The target was the molybdopterin synthase sulfur carrier subunit.

Target sequence: MVSRCQVEVLYFAESAEITGIRSETISVPQEIKALQLWNEIETRHPGLADIRNQVIFAVRQEYAELGHQLLLLQSGDEIAIIPPISGG

Starting antibody Fv, with its heavy chain (HC) and light chain (LC) each numbered sequentially: VH: QVQLVQSGAEVKKPGASVKVSCKASGYTVTSRAIHWVRQAPGQGLEWMGYIFMKNGKTNYHQNFKDRVTMTRDTSISTAYMELSRLRSDDTAVYYCARVNFTEPFKEYMDPWGQGTTVTVSS VL: DIVMSQSPSSLSASVGDRVTITCKSSQSILITAFGMSFLAWYQQKPGKSPKLLIYWASNRESGVPDRFSGSGSGTDFTLTISSLQPEDFATYYCQQTRYGSTFGQGTKLEIK

A model of the two together, with the target as the first chain:
Amino acid sequence: MVSRCQVEVLYFAESAEITGIRSETISVPQEIKALQLWNEIETRHPGLADIRNQVIFAVRQEYAELGHQLLLLQSGDEIAIIPPISGG
Amino acid sequence: QVQLVQSGAEVKKPGASVKVSCKASGYTVTSRAIHWVRQAPGQGLEWMGYIFMKNGKTNYHQNFKDRVTMTRDTSISTAYMELSRLRSDDTAVYYCARVNFTEPFKEYMDPWGQGTTVTVSS
Amino acid sequence: DIVMSQSPSSLSASVGDRVTITCKSSQSILITAFGMSFLAWYQQKPGKSPKLLIYWASNRESGVPDRFSGSGSGTDFTLTISSLQPEDFATYYCQQTRYGSTFGQGTKLEIK
């Protein structure tokens, strides 16, 4: 059974540049694997495929790498898309 | 060193268009966005939008959405901002700036171009 | 649209004074994912482009003197200069980056 919630996706650095927006509200399952969440976001913004293997999520100040980690989301959550930092 | 060098001052009549260039050097230009910010005489900074140099994707402030066009030519590392249907209140200094990020959550504008003065008068 | 309101619009002070500039956003710019407010402070001297002083409301940029400090969260933010120096004569801007980018209208600091 999959209950859905409304979350705000926040784009930073290269992800904001690729998408052209800071944020958007999307409907997602309350229980979702990080990789599945990414796939829903990438479908909306195909250019994000360029950074797929380097991104992590932040939700309620906790980080999740893209993979099989299960995220437990609530309506009103903010999901930050954190692309990699280029070293100097 | 990282530099943004802008085209020279422009004088335009109301109803015309202006296109300001911003040439970047000293870094991989396709790795960052170029933002445009203007400052009317004696006034504060007004963010206009940005262009991501890699793919040309733009984000415009709604106040400029129907009059501004931002483009780029990556072969010469140059961003452009074109503002159409000029009015006298578009008289301002127009800056380009690179958004930089050195940490996951730190975004800041550095460097800025030297500014391009656009004067709109009859 | 988010509005950033600075107070005061201008300020005169003497060398050595503590000065305080405030910035208020029309809605919260706290990003709960990070627990941070995306508020920056810039200094602009006449004829020059702006220079970053403070990011994330309270973090001082490298090379900025420690007399500059930022505080606040959510909607209400403060830039403080603890002991004003002659080189601090400038206009100061806050900027939010939670919802695109918006600058405050600026605060002109004049040295008596």
């Amino acid at each position: 059974m999959v209950s859905r919630c409304q979350v705000e996706v926040l784009y930073f650095a290269e992800s904001a540049e690729i998408t052209g927006i800071r944020s958007e509200t999307i409907s997602v399952p309350q229980e979702i694997k990080a990789l599945q969440l990414w796939n829903e976001i990438e479908t909306r913004h195909p250019g994000l495929a360029d950074i797929r293997n380097q991104v992590i999520f932040a939700v309620r100040q906790e980080y999740a790498e893209l993979g099989h980690q299960l995220l437990l989301l609530q309506s009103g959550d903010e999901i930050a898309i954190i692309p990699p930092i280029s070293g100097g | 060193q990282v530099q943004l060098v802008q085209s020279g001052a422009e004088v335009k009549k109301p109803g015309a268009s202006v296109k300001v260039s911003c040439k970047a050097s000293g870094y991989t230009v396709t790795s960052r966005a170029i933002h445009w910010v203007r400052q009317a005489p004696g006034q504060g900074l007004e963010w206009m939008g940005y262009i991501f140099m890699k793919n040309g994707k733009t984000n415009y402030h709604q106040n400029f959405k129907d009059r501004v066009t931002m483009t780029r030519d990556t072969s010469i590392s140059t961003a452009y901002m074109e503002l159409s249907r000029l009015r006298s209140d578009d008289t301002a200094v127009y800056y380009c700036a690179r958004v930089n990020f050195t940490e996951p959550f730190k975004e800041y504008m550095d460097p800025w171009g030297q500014g391009t003065t656009v004067t709109v008068s009859s | 649209d988010i509005v950033m309101s600075q107070s005061p619009s201008s300020l005169s002070a003497s060398v050595g004074d503590r000065v305080t500039i405030t910035c208020k956003s029309s809605q919260s710019i706290l990003i709960t994912a990070f627990g941070m407010s995306f508020l920056a402070w810039y200094q602009q001297k006449p004829g020059k482009s702006p220079k970053l002083l403070i990011y994330w409301a309270s973090n001082r940029e490298s090379g900025v003197p420690d007399r500059f400090s930022g505080s606040g969260s959510g909607t209400d933010f403060t830039l403080t200069i603890s002991s004003l120096q002659p080189e601090d004569f400038a206009t100061y801007y806050c900027q939010q980056t939670r919802y695109g980018s918006t600058f405050g209208q600026g605060t002109k600091l004049e040295i008596k």

All structures and binding outcomes described here were computed rather than measured.

The first variant made the change LC I31→Q in CDR-L1, where the isoleucine rested against target F12. It was predicted to bind worse than the starting design, which remained the running best. The complex could not be modelled with confidence, so the glutamine's contacts were unknown, but a polar amide was probably a poor partner for an aromatic ring.

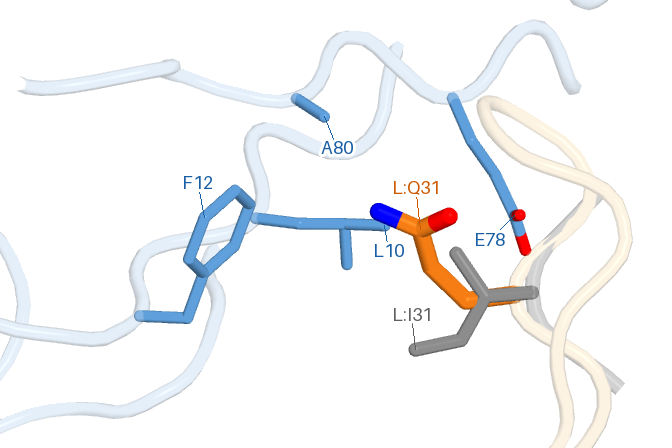
LC I31→Q near target L10, F12, E78 and A80, with the old side chain in gray, the new one in orange and target residues in blue. Only one of the repeated predictions is pictured each time, with dashes for its possible hydrogen bonds; some don't hold up in repeat predictions, and the text doesn't count them.

In CDR-H2, HC K57→A trimmed a lysine that lay against target T19 and G20 and hydrogen-bonded to the T19 backbone. The variant scored about level with the running best and was not kept. Alanine made no lasting contact with the target, suggesting that the lysine's interactions contributed little.

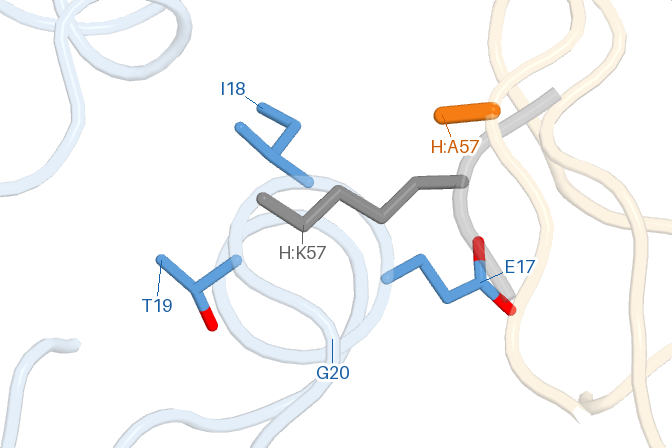
HC K57→A beside target E17, I18, T19 and G20.

LC I31→V shortened the isoleucine next to target F12 by one carbon. Predicted binding was essentially unchanged, and isoleucine stayed. Valine still met F12, so a smaller branched hydrocarbon seemed able to do the same job.

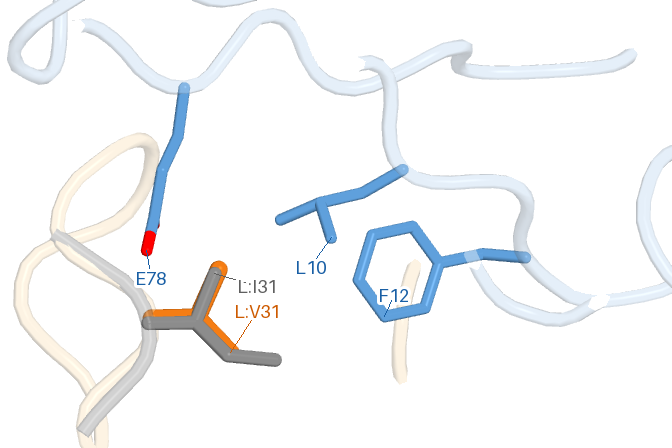
LC I31→V with target L10, F12 and E78.

HC E107→Y replaced a CDR-H3 glutamate that formed a salt bridge with target R22 and a hydrogen bond to the backbone of target A13. This variant was a poorer predicted binder and was dropped. It gave no reliable structure to inspect, though losing the negative charge and having to fit a bulky ring were both plausible causes.

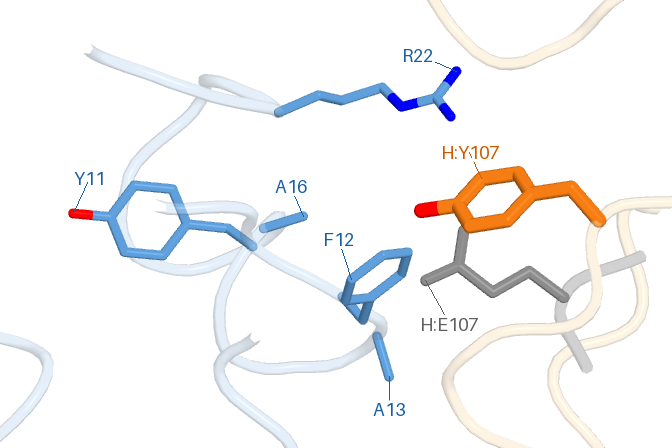
HC E107→Y among target Y11, F12, A13, A16 and R22.

HC T58→L altered a CDR-H2 threonine that only grazed target G20. It scored about the same as the running best and was set aside. Leucine found no stable partner, and HC K57 lost its hydrogen bond to the target T19 backbone, another hint that this bond mattered little.

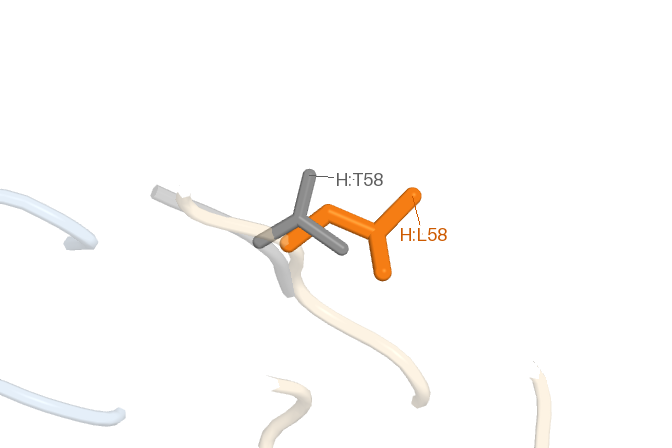
HC T58→L, with no target residue near enough to show.

In the same loop, HC K54→R exchanged one positive residue for another, where the lysine had only brushed target E14 and D50. The variant was predicted to bind better and became the running best. Arginine formed a salt bridge with E14, while HC K57 stopped leaning on target T19. The longer side chain, with its broad guanidinium group, probably reached this acidic patch more easily.

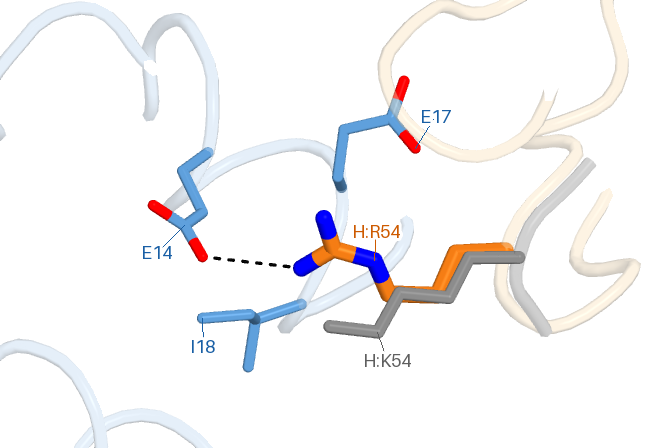
HC K54→R near target E14, E17 and I18, with the old binder laid onto the new pose.

LC L30→N put a polar side chain in place of a CDR-L1 leucine that had only marginal contact with target E78. It scored below the running best, so leucine stayed. Asparagine made no consistent target contact, and HC P104 lost its packing against target I82. The direct contacts did not explain the drop; the leucine may have helped to shape its own loop.

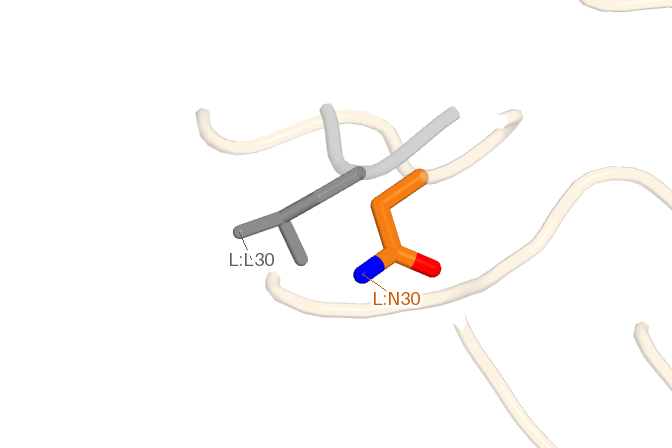
LC L30→N, with no target residue close enough to be drawn.

HC P104→G removed a CDR-H3 proline that sat against target I82 and I85. The variant was a better predicted binder, and the change was carried forward alongside HC R54. Glycine itself only skimmed target A13, I82 and P83, but LC W56 in CDR-L2 now packed against target F12. Removing the rigid proline ring may have let the surrounding loops settle more favorably.

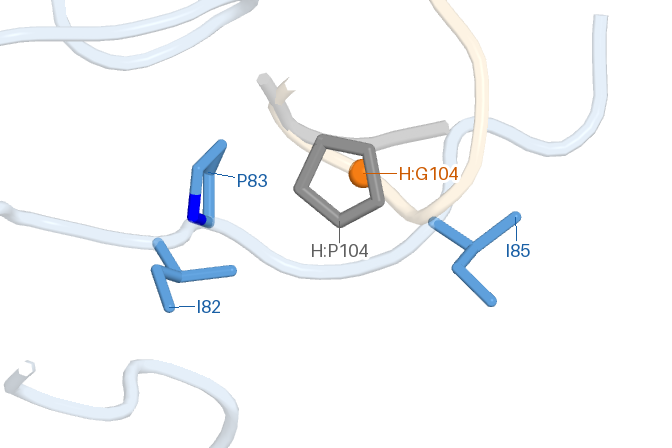
HC P104→G beside target I82, P83 and I85.

In CDR-L3, LC T97→D introduced a negative charge where threonine lightly touched target R22. It scored above the running best and took its place. The aspartate formed a salt bridge with R22, and its backbone hydrogen-bonded to the same residue. Pairing an acid with the target's arginine was the likely source of the gain.

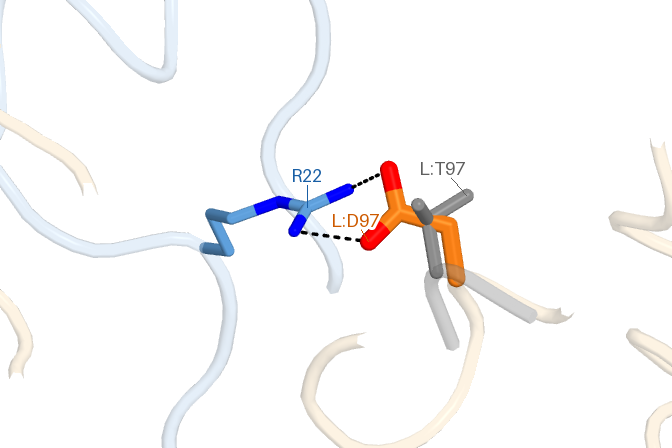
LC T97→D with target R22.

LC I31→T changed an isoleucine that, in this background, made only glancing contact with target L10, F12 and E78. The variant was predicted to bind worse and was not kept. Threonine packed against L10 and LC F38 against F12, while HC R54 lost a salt bridge it had by then formed with target D50. Since valine has nearly the same shape and had been tolerated earlier, polarity was a likelier problem than size, in line with the glutamine result.

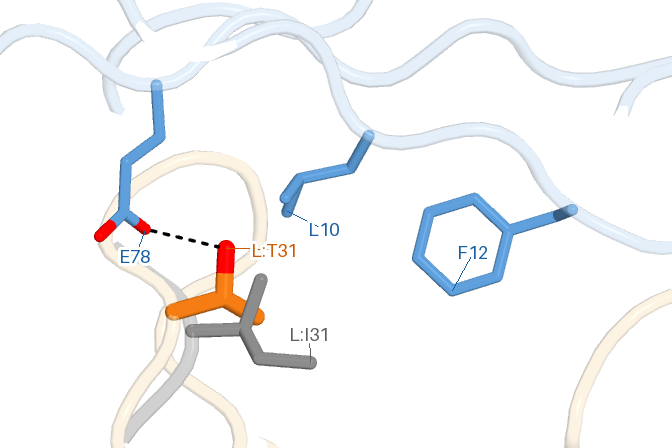
LC I31→T near target L10, F12 and E78.

HC F101→W enlarged a CDR-H3 aromatic that rested on target A13. It scored on a par with the running best, and phenylalanine was retained. Tryptophan reached target A13, E14 and E17, and LC F38 gained contact with target F12. However, HC R54 lost its backbone hydrogen bond to E17 and its salt bridge with target D50, so gains and losses may have cancelled.

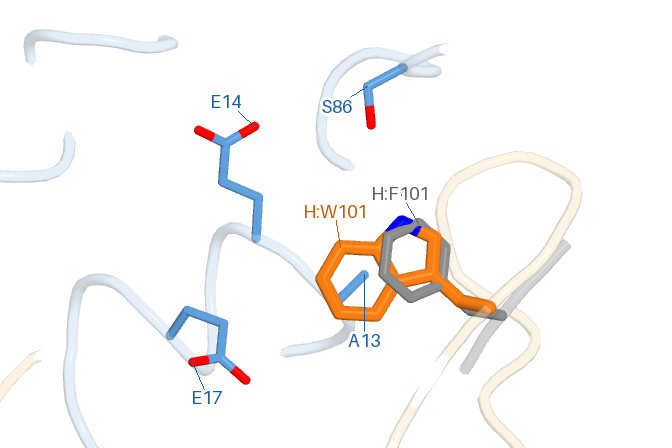
HC F101→W among target A13, E14, E17 and S86.

HC F52→D put a small acid in place of a CDR-H2 ring that lay across target A16, E17, G20 and I21. This variant scored far below the running best and was discarded. No dependable model of the complex emerged. The change probably did double damage, removing a broad packing surface and placing a negative charge near E17.

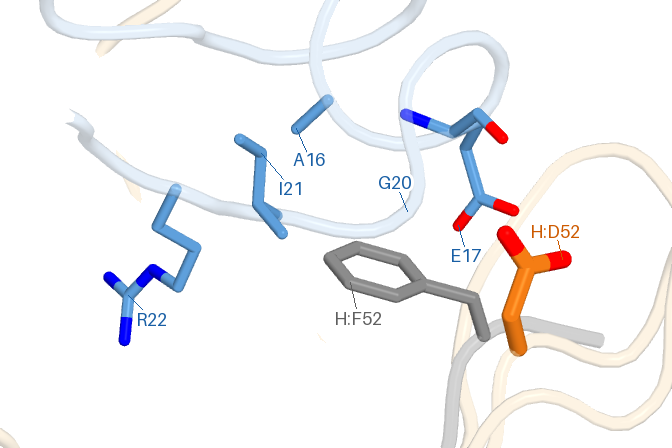
HC F52→D near target A16, E17, G20, I21 and R22, with the variant laid onto the earlier design's pose.

LC G35→Y added a large ring to CDR-L1, where glycine scarcely reached target Q61. Predicted binding stayed about the same, and the change was not adopted. Tyrosine lay against Q61, but LC A33 lost its backbone hydrogen bond to target E78, which perhaps offset the added contact.

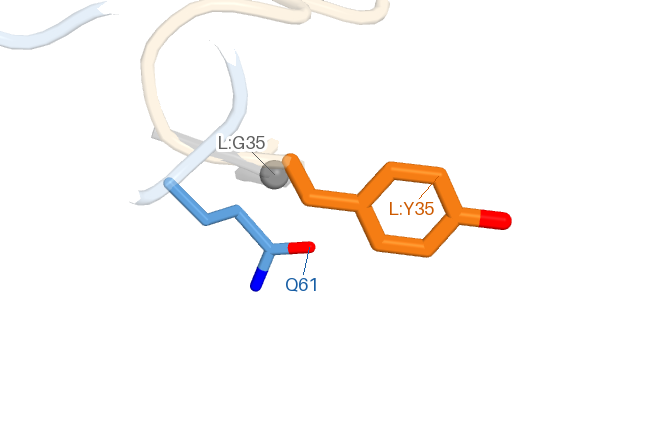
LC G35→Y beside target Q61.

LC A33→M lengthened a CDR-L1 alanine that nestled against target A58 and E78, with its backbone hydrogen-bonded to E78 and to the backbone of target Q61. The variant was predicted to bind far worse, and alanine stayed. Methionine kept those contacts and also reached target A80, while the LC T32 backbone gained a hydrogen bond to Q61. But LC F34 came away from A58, and HC R54 lost its backbone bond to target E17 and its salt bridge with target D50. Despite the new contacts, the extra bulk probably crowded a tight site.

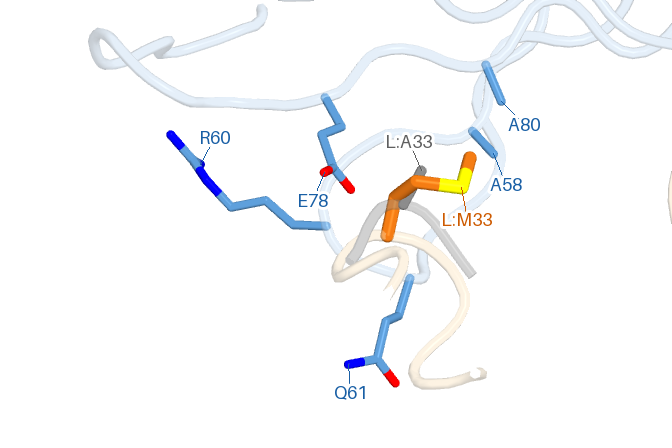
LC A33→M among target A58, R60, Q61, E78 and A80.

LC A33→N placed a polar amide at the same site against target A58, Q61 and E78. It was a far poorer predicted binder than the running best and was dropped. Asparagine kept the backbone bonds, touched A58 and hydrogen-bonded to its backbone, but no longer packed against E78. LC F34 and HC R54 suffered the same losses as with methionine. Because the R54 contacts had also vanished in HC F101→W without a net penalty, local crowding seemed the likelier explanation.

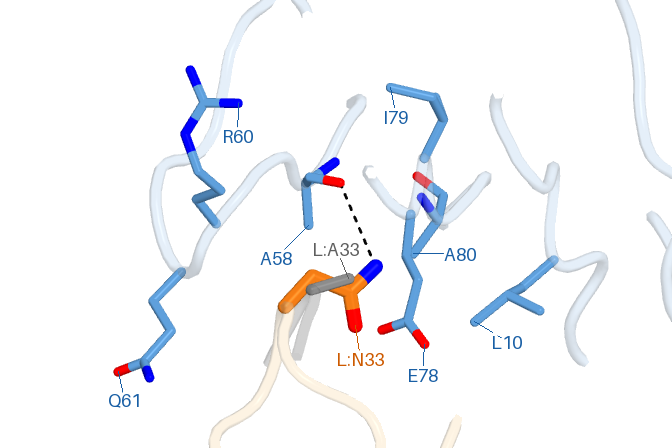
LC A33→N with target residues including A58, Q61, E78 and A80.

The best design overall combined HC K54→R, HC P104→G and LC T97→D. It was predicted to bind far better than the start, and its interface was modelled with confidence.

Final sequence: VH: QVQLVQSGAEVKKPGASVKVSCKASGYTVTSRAIHWVRQAPGQGLEWMGYIFMRNGKTNYHQNFKDRVTMTRDTSISTAYMELSRLRSDDTAVYYCARVNFTEGFKEYMDPWGQGTTVTVSS VL: DIVMSQSPSSLSASVGDRVTITCKSSQSILITAFGMSFLAWYQQKPGKSPKLLIYWASNRESGVPDRFSGSGSGTDFTLTISSLQPEDFATYYCQQDRYGSTFGQGTKLEIK

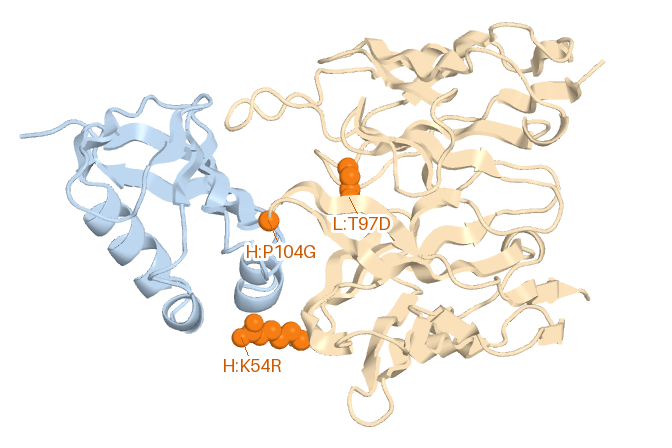
The whole final complex, with the target in pale blue, the binder in pale orange and side chains that differ from the start as orange spheres.

Taken together, the predictions favored a binder that covered the target's hydrophobic surface at F12, A58, A80 and I82. In the final model, the ring of LC F34 spanned that patch, with LC W56 and HC F105 also meeting F12. Nearby, LC position 33 did best with a small alanine, and LC position 31 with a nonpolar isoleucine or valine. The aromatic HC F52 covered target A16, E17, G20 and I21. Glycine was preferred at HC position 104 and leucine at LC position 30, possibly for their effects on loop shape.

Around this packing, the predictions favored complementary charges. HC R54 ended up paired with target D50 rather than E14, LC D97 with target R22, and LC R98 with target E8 and E78. Glutamate was preferred to tyrosine at HC position 107, where it kept its hydrogen bond to the target A13 backbone. The changes to avoid were extra bulk at LC A33, an acid at HC F52 and polar replacements for LC L30 or I31. Larger rings at HC F101 and LC G35 added contact without improving predicted binding.